Reshaping a small protein binder for the Ragulator subunit LAMTOR2-like

A tyrosine on a target helix stands at the middle of this site, and binder residues approach it from two helices and a strand. Its ring offers a broad greasy face, and its hydroxyl can form a hydrogen bond. Around it lie a patch of small and greasy helix residues, a lysine, and the exposed edge of a strand. The target is a Ragulator complex protein, LAMTOR2-like; Ragulator helps anchor nutrient signalling at the lysosome.

Target sequence: MLKPKVFAEMLSQANTGGVMSSMLLNNEGSLLAYSGSDVHKDKMITAAVSSNIWSAYEKGGKMAFHNEGLQYMFMDCQEGKVAVTKVSAALICIYAEETVGFGLLKLKLDTLAEHLKEPLSASMNQ

The starting binder has 83 residues: MSKQERKEKLFYKLNRTIVQKGSKAVLKAIDEYPDPDPEIQAIKEEMKKIGELHAQLQKLHGPGAKLILIPKDGDFDEIIRNA

In silico complex, binder last:
């Protein structure tokens, strides 16, 4: 069983340097855990749409290359940035201020993915 | 050009179009790629979904909301630099 409180604590480590909130989503785009400011409707819609983009890319890439997928997805908006990566069967979504560079967002995603890999693999195999 | 090469070239081109020119451009580019092969059409349909979903994000966040896709074997620095 997933332990949302444990995952939220791990996610909170990314909420520095202009990162305002972090989310963990299942492969259907449903929220598994979050940390940061209040989860607004716009963030939830953005996360769900991002999950669907990720899935479509995986399908198209698999047809084109037989194993192509995404490493990262970013969205650059006027009000901020969204950064997404996949670990195990879950997605990590980070919401950050516009001034945060994509390099730092990549580093934060990589660090979270490293820390979450084993706990997620263990939880999702059950 | 082999079918496998056509599939890879199409997917890469459409991905770069999303990153560089946005969802409206990718939807247009899909319509301008006239290959009746069913596998090519299936790839086009998935990239069309991405274009439509990007347009949904633009309605939510403004028309300037840019989508940047980094493939697993993609060069992060190059793609960001060209985004």
């Amino acid at each position: 069983m997933l332990k949302p409180k444990v995952f939220a604590e791990m996610l909170s480590q990314a909420n520095t340097g202009g990162v305002m909130s972090s989310m963990l989503l299942n492969n259907e785009g449903s929220l598994l855990a979050y940390s940061g400011s209040d989860v607004h409707k716009d963030k939830m819609i953005t996360a769900a749409v991002s999950s669907n983009i990720w899935s479509a890319y995986e399908k198209g890439g698999k047809m084109a290359f037989h194993n192509e997928g995404l490493q990262y997805m970013f969205m650059d908006c006027q009000e901020g940035k969204v950064a997404v990566t996949k670990v195990s069967a879950a997605l990590i979504c980070i919401y950050a201020e516009e001034t945060v560079g994509f390099g730092l967002l990549k580093l934060k995603l990589d660090t979270l993915a490293e820390h979450l890999k084993e706990p997620l693999s263990a939880s999702m195999n059950q | 050009m082999s079918k496998q090469e056509r599939k890879e070239k199409l997917f890469y081109k459409l991905n770069r179009t999303i990153v560089q020119k946005g969802s409206k451009a990718v939807l247009k580019a899909i319509d301008e790629y006239p290959d009746p092969d069913p596998e090519i059409q299936a790839i086009k349909e998935e990239m069309k979904k991405i274009g439509e979903l990007h347009a949904q994000l633009q309605k939510l966040h403004g028309p300037g909301a840019k989508l940047i896709l980094i493939p697993k074997d993609g060069d992060f620095d190059e793609i960001i630099r060209n985004a």

That central residue is the target's Tyr57. In the starting model, the binder's first and third helices covered the target's helices, from Asp42 to Ala64. The binder's strand, Lys66 to Pro71, paired with the target's edge strand, Gln71 to Asp76, and its last helix covered the target's Phe74 and Phe102. Structures and verdicts alike were computed, not measured: a calculation judged whether each change strengthened, weakened or preserved binding, and whether any design truly binds is unknown. Each candidate below carried two swaps and was compared with the working design, the best so far.

The first candidate combined L69A and F76R. Leu69, in the binder's strand, touched the target's Tyr57, Leu70 and Met73. Phe76, in the last helix, covered the target's Tyr72, Phe74, Phe102, Gly103 and Lys106. Predicted binding was far weaker, so the working design stayed unchanged. Ala69 lost Met73, and Arg76 left its whole patch for the target's Phe65. Lost greasy cover is a likely cause, though the two swaps cannot be separated.

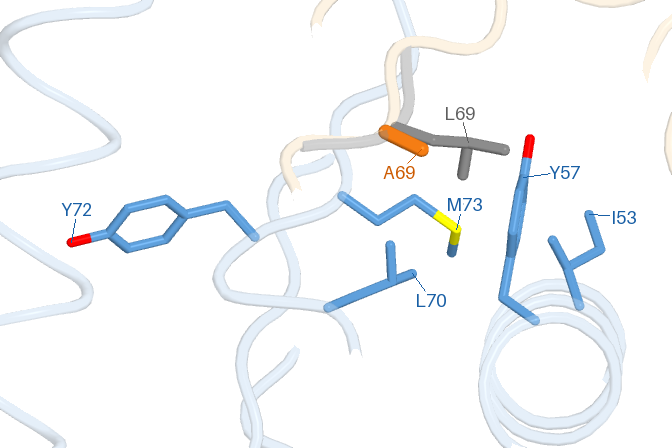
L69A beside the target's Ile53, Tyr57, Leu70, Tyr72 and Met73, with the old side chain gray, the new one orange and target residues blue. Dashes in these pictures mark polar contacts in a single prediction; the discussion ignores those that don't recur across predictions.

Next came L60F with L69N. Leu60, in the third helix, rested on the target's Asp42 and Ile45, while Leu69 made the contacts already described. This candidate scored far below the working design, which was kept. Phe60 held on to Ile45 only, and Asn69 lost Met73. A polar side chain probably suits the greasy surroundings of position 69 poorly, but Phe60 may share the blame.

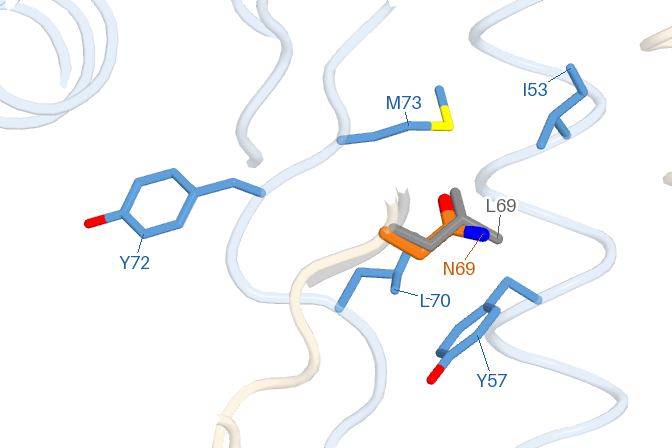
L69N beside the target's Ile53, Tyr57, Leu70, Tyr72 and Met73.

K7R and I50Q followed. The side chain of Lys7, in the first helix, hydrogen-bonded to the backbone of the target's Met63 and touched Ala64. Ile50, in the third helix, was buried against the target's Ile53, Ala56 and Tyr57. The modelled interaction became much weaker, and neither swap was kept. Arg7 made only marginal contact with Met63, as did Gln50 with Ile53 and Ala56. Placing a polar amide among greasy neighbors may explain part of the loss.

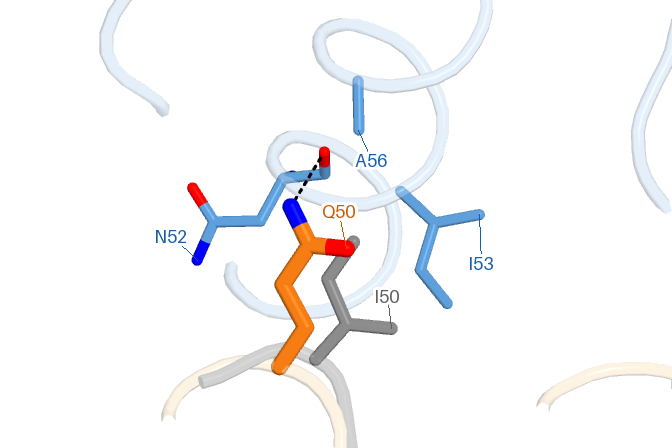
I50Q near the target's Asn52, Ile53 and Ala56, with the old binder laid onto the new pose.

Another candidate paired E46F with G64E. Glu46, in the third helix, lay against the target's Lys59, Gly60 and Met63; Gly64, in a loop, came only marginally near the target's Asp76. The modelled interface deteriorated, and the working design stood. Phe46 kept Gly60 alone, and Glu64 was still marginal. One plausible reason is that a greasy ring offers Lys59 no polar partner, although Glu64 came along too.

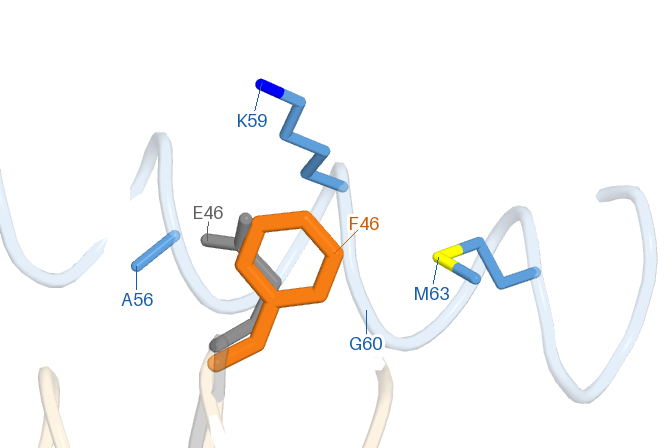
E46F near the target's Ala56, Lys59, Gly60 and Met63.

L57Y was then tried with A65H. Leu57, in the third helix, sat against the target's Thr46, Val49 and Met75; Ala65, in a loop, touched Met75. Predicted binding was about level, so the working design was retained. The binder's new Tyr57 kept all three contacts, added Cys77 and Val82, and hydrogen-bonded to Thr46. His65 paired with the target's Asp76 through its backbone but lost Met75. Tyrosine is both greasy and polar, which may be why this site could accommodate it.

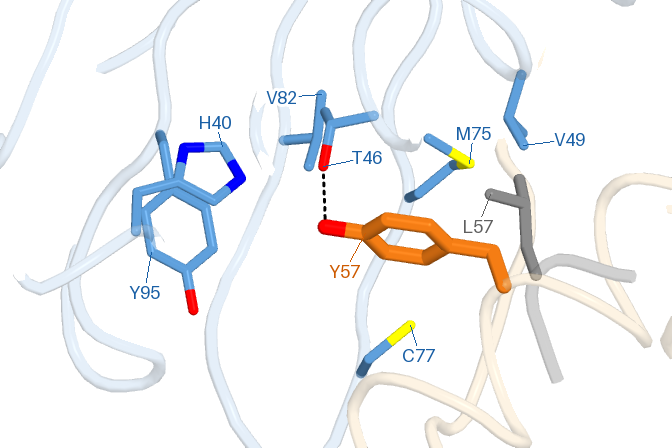
L57Y near the target's His40, Thr46, Val49, Met75, Cys77, Val82 and Tyr95.

The swaps K7T and E46D returned to two familiar positions: Lys7 by Met63 and Ala64, and Glu46 by Lys59, Gly60 and Met63. The pair scored below the working design and was dropped. Thr7 kept Ala64 but lost the hydrogen bond to Met63's backbone. Asp46 stayed by Lys59 and gained a side-chain hydrogen bond to Gly60's backbone, yet lost Met63. Both new side chains are shorter, a possible cause that the contacts alone do not settle.

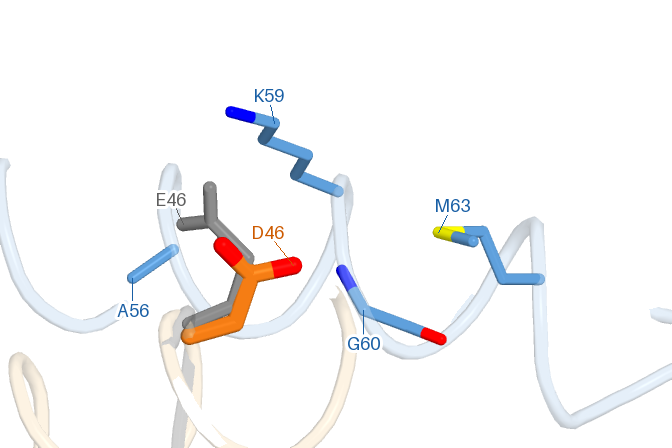
E46D near the target's Ala56, Lys59, Gly60 and Met63.

E8L came together with I70Y. Glu8, in the first helix, touched the target's Phe65. Ile70, in the strand, paired through its backbone with the target's Gln71 and Tyr72, while its side chain met Tyr72 and Phe74. The modelled interaction was weaker, and nothing was carried forward. Leu8 moved to the target's His66; Tyr70 kept its backbone pairing but lost Phe74. Tyrosine's bulk may fit poorly here, though hydrogen bonds from Gln4 and Lys7 also vanished.

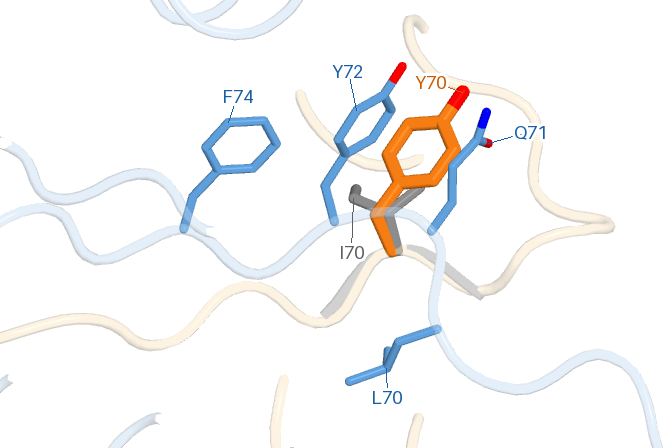
I70Y near the target's Leu70, Gln71, Tyr72 and Phe74.

L67V and L69A altered two strand positions at once. Leu67 touched the target's Ile53 and Met73, and Leu69 touched Tyr57, Leu70 and Met73. The result was far weaker predicted binding, leaving the working design in place. Val67 lost Ile53, and Ala69 lost Met73. Both replacements are smaller, so reduced greasy cover is a reasonable inference, without showing which one mattered more.

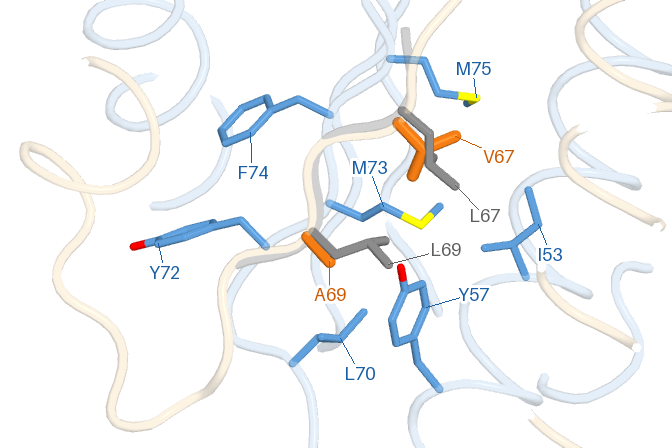
L69A and L67V near the target's Ile53, Tyr57, Leu70, Tyr72, Met73, Phe74 and Met75.

Two aromatic residues arrived with N15F and P71Y. Asn15, in the first helix, touched the target's Tyr57. Pro71, at the strand's end, also touched Tyr57, and its backbone hydrogen-bonded to the target's Gln71. The candidate scored far below the working design and was set aside. Phe15 stayed on Tyr57; the side chain of the binder's Tyr71 hydrogen-bonded to Tyr57's backbone and touched Gly61 and Leu70. Crowding by two large rings may be to blame, since neighboring binder residues Phe11, Glu46 and Ile50 each lost a contact.

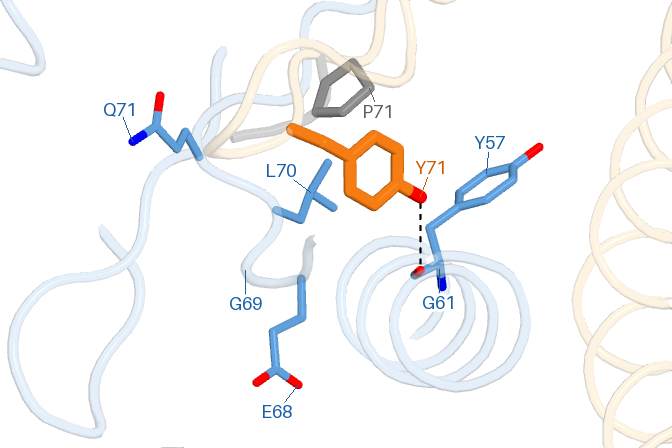
P71Y near the target's Tyr57, Gly61, Glu68, Gly69, Leu70 and Gln71.

L57Q and P71D brought in polarity instead, at Leu57 by the target's Thr46, Val49 and Met75, and at Pro71 by Tyr57 and Gln71. The modelled interface deteriorated, and the working design was unchanged. Gln57 hydrogen-bonded to Ser50 and to Thr46's backbone while still touching Val49 and Met75; Asp71 hydrogen-bonded to Tyr57. The new polar bonds perhaps did not repay the loss of greasy character, but the two swaps remain entangled.

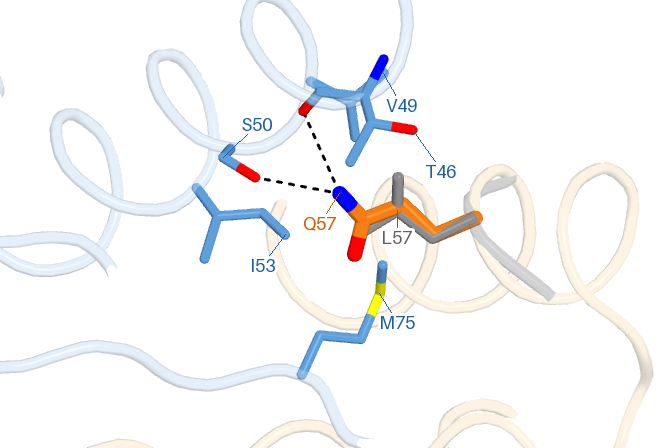
L57Q near the target's Thr46, Val49, Ser50, Ile53 and Met75.

L57F was joined by I80L. Leu57 had its usual three neighbors, and Ile80, in the last helix, touched the target's Phe74 and Phe102. Predicted binding was weaker, so both were discarded. Phe57 kept Thr46 and Met75 and gained Cys77 but lost Val49, while Leu80 lost Phe74. The altered side-chain shapes may have covered these two residues less well.

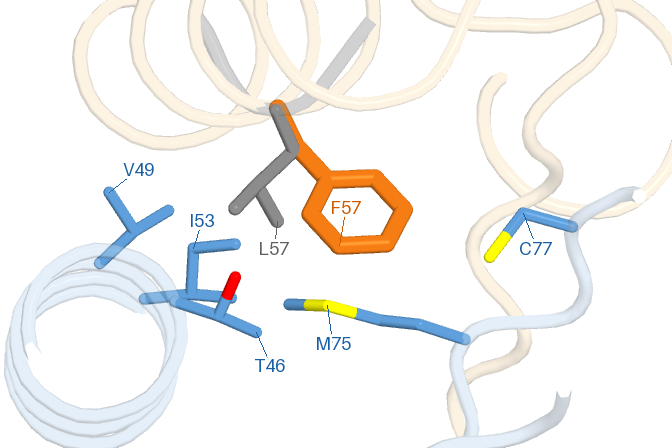
L57F near the target's Thr46, Val49, Ile53, Met75 and Cys77.

The next pair was E8Y and K72T. Glu8 touched the target's Phe65. Lys72, in the loop after the strand, paired with Gly69 through its backbone, touched Gly69, Leu70 and Gln71, and had a backbone hydrogen bond to Gln71. Scores came out about even, and the working design was kept. Tyr8 had only a marginal contact with Ala64. Thr72 kept the backbone bonds, added a side-chain hydrogen bond to Gly69's backbone and touched Glu68. Being small, polar and uncharged, threonine may sit easily beside that glutamate.

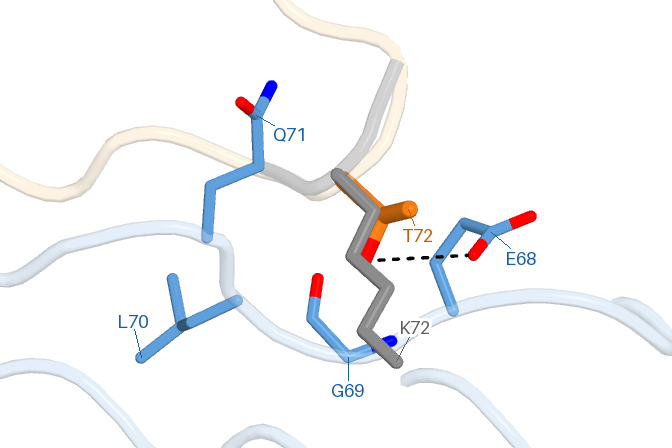
K72T near the target's Glu68, Gly69, Leu70 and Gln71.

M47W and I70V were tried together. Met47, in the third helix, had no steady contact with the target; Ile70 paired with Gln71 and Tyr72 and touched Tyr72 and Phe74. The modelled interaction grew stronger, and both swaps entered the working design. Trp47 now reached the target's Tyr57, and Val70 kept every contact of Ile70. Added aromatic cover on Tyr57 is a plausible source of the gain, but Val70 may have contributed.

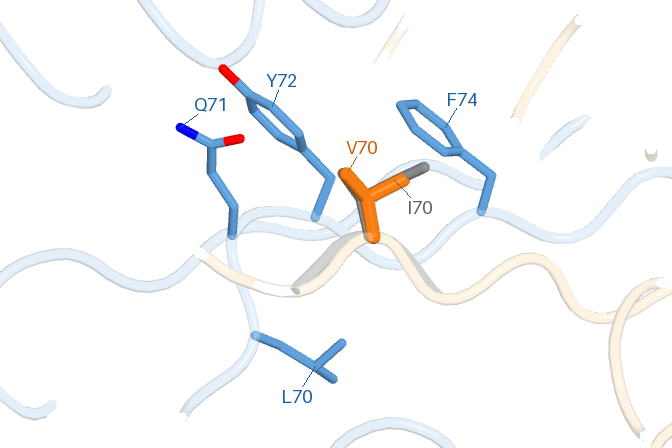
I70V near the target's Leu70, Gln71, Tyr72 and Phe74.

With that new reference, K72R and G74A were tested in the loop. Lys72 paired with the target's Gly69 and touched Gly69, Leu70 and Gln71; Gly74 had no steady contact. Predicted binding was essentially unchanged, and the working design stayed put. Arg72 kept the pairing but touched only Gly69, and Ala74 still met nothing. The preserved positive charge may account for the tolerance.

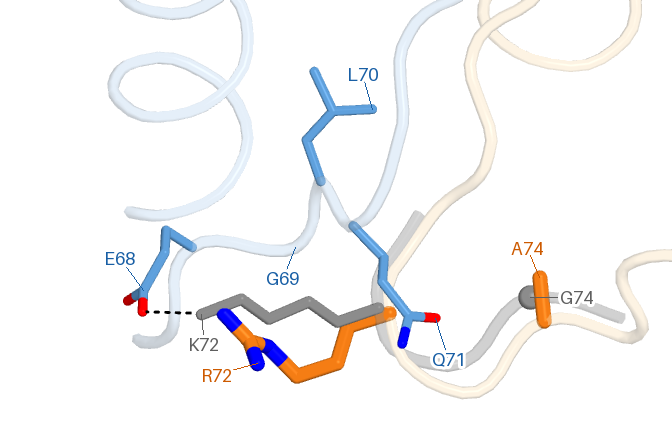
K72R and G74A near the target's Glu68, Gly69, Leu70 and Gln71.

K7Q and K66Q each removed a positive charge. Lys7 held Met63's backbone and touched Ala64, while Lys66, at the start of the strand, paired with the target's Asp76 through its backbone. The candidate scored level with the working design, which was not replaced. Gln7 lost the hydrogen bond but kept Ala64, and Gln66 kept its pairing. Since residue 66 bonds through its backbone, its side chain may matter little.

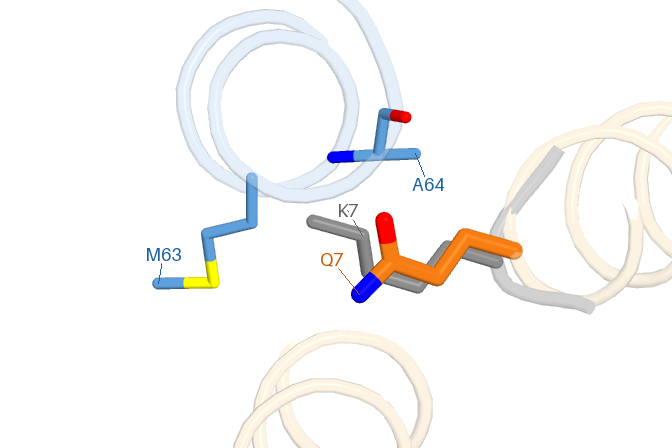
K7Q near the target's Met63 and Ala64.

E8Q and E46Q removed two negative charges. Glu8 touched the target's Phe65, and Glu46 now touched Lys59 and Gly60. The modelled interaction held steady, and neither swap was adopted. Gln8 stayed on Phe65; Gln46 kept both neighbors and added Ala56. Glutamine is close to glutamate in size and still polar, which fits the small effect.

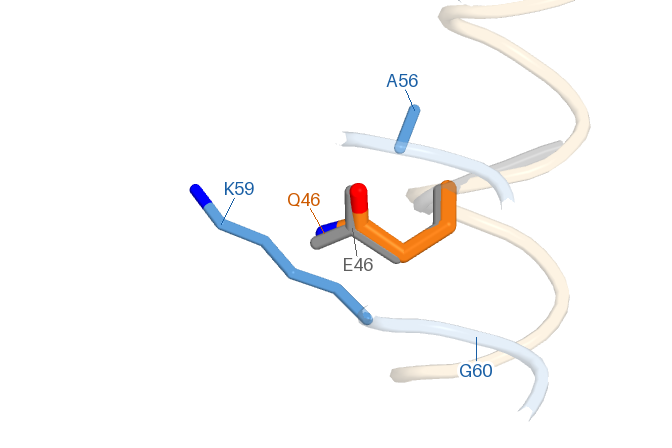
E46Q near the target's Ala56, Lys59 and Gly60.

I50M was combined with Q58V. Ile50 was buried against the target's Ile53, Ala56 and Tyr57, whereas Gln58, also in the third helix, had no steady contact. Predicted binding fell sharply, and the working design was kept. Yet Met50 touched the same three residues, and Val58 touched none. The contacts do not explain this loss.

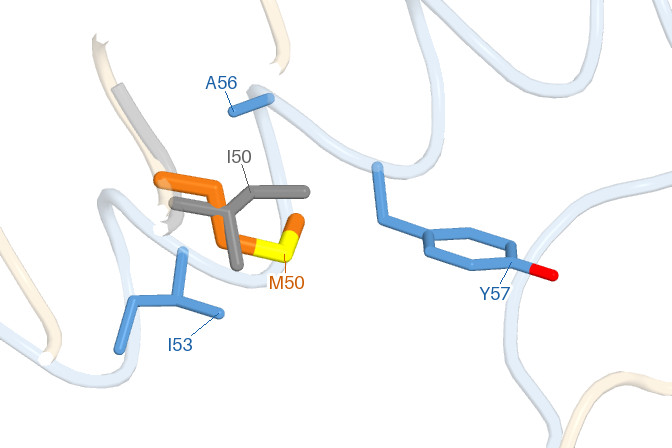
I50M near the target's Ile53, Ala56 and Tyr57.

K72E and D73N rearranged the loop's charges. Lys72 had its contacts with Gly69, Leu70 and Gln71, and Asp73 sat near the target's Glu68, like charge facing like. The modelled interface deteriorated badly, so both were rejected. Glu72 kept Gly69, adding a side-chain hydrogen bond to its backbone, but lost Leu70 and Gln71; Asn73 touched Glu68. A new negative charge near Glu68 may be unfavorable, although Asn73 removed one, and the distant bonds from Gln4 and Lys7 were lost as well.

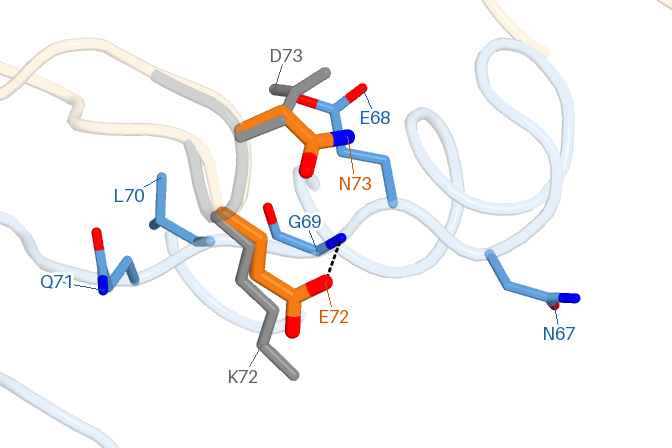
K72E and D73N near the target's Asn67, Glu68, Gly69, Leu70 and Gln71.

Y12R and L27F came as a pair. Tyr12, in the first helix, touched the target's Phe65; Leu27, in the second, had no steady contact. This candidate scored above the working design and replaced it. Arg12 still touched Phe65, Phe27 met nothing on the target, and the binder's Ala65 gained Met75. These small differences do not clearly explain the gain.

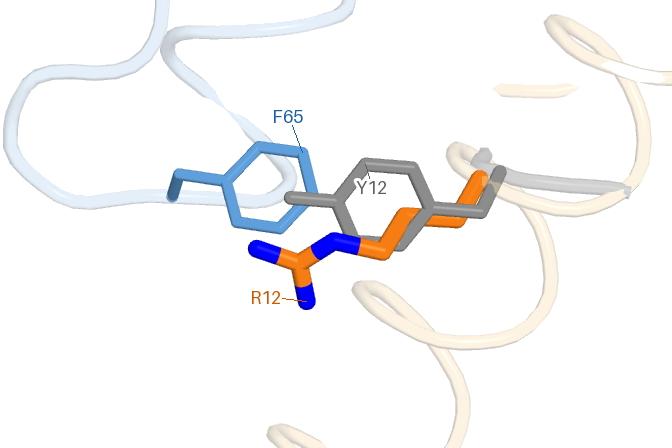
Y12R near the target's Phe65.

That candidate was the best overall. It carries Y12R, L27F, M47W and I70V, and its predicted binding is far stronger than the starting design's.

Final sequence: MSKQERKEKLFRKLNRTIVQKGSKAVFKAIDEYPDPDPEIQAIKEEWKKIGELHAQLQKLHGPGAKLILVPKDGDFDEIIRNA

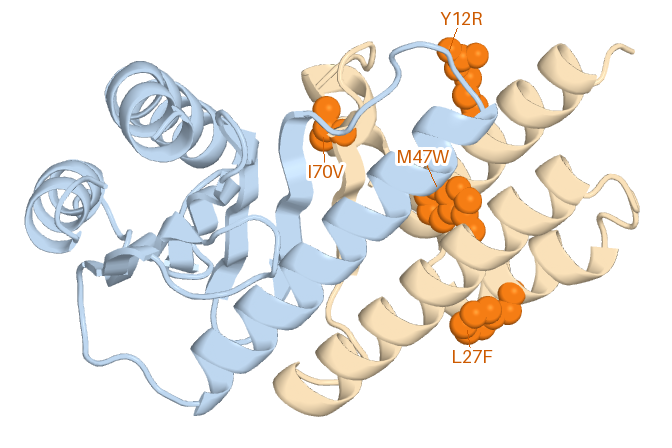
The whole final complex, target pale blue and binder pale orange, with the side chains that differ from the start as orange spheres.

What does this target want from a binder? The predictions favor greasy side chains across its center: leucine at 69 and isoleucine at 50, around Tyr57, where every candidate with a replacement fell far behind. Leucine suits position 57, and tyrosine was tolerated there; candidates with glutamine or phenylalanine were weaker. Phenylalanine at 76 covers the far end near Phe74 and Phe102, and arginine there came with a large loss. In the strand, valine at 70 accompanied a gain and tyrosine a loss, while backbone pairing matters alongside side chains. Tryptophan at 47 is a promising way to reach Tyr57. At the rim, glutamate or glutamine at 46 suits Lys59 better than phenylalanine or aspartate did, and lysine, arginine or threonine at 72 is favored over glutamate near Glu68. Lysine or glutamine serves at 7, and arginine at 12 is worth keeping. The designs to avoid shrink or polarize the greasy center, crowd Tyr57 from positions 15 and 71, or add negative charge beside Glu68. Because swaps always came in pairs, each of these preferences is a computed lead, not a proven effect of one residue.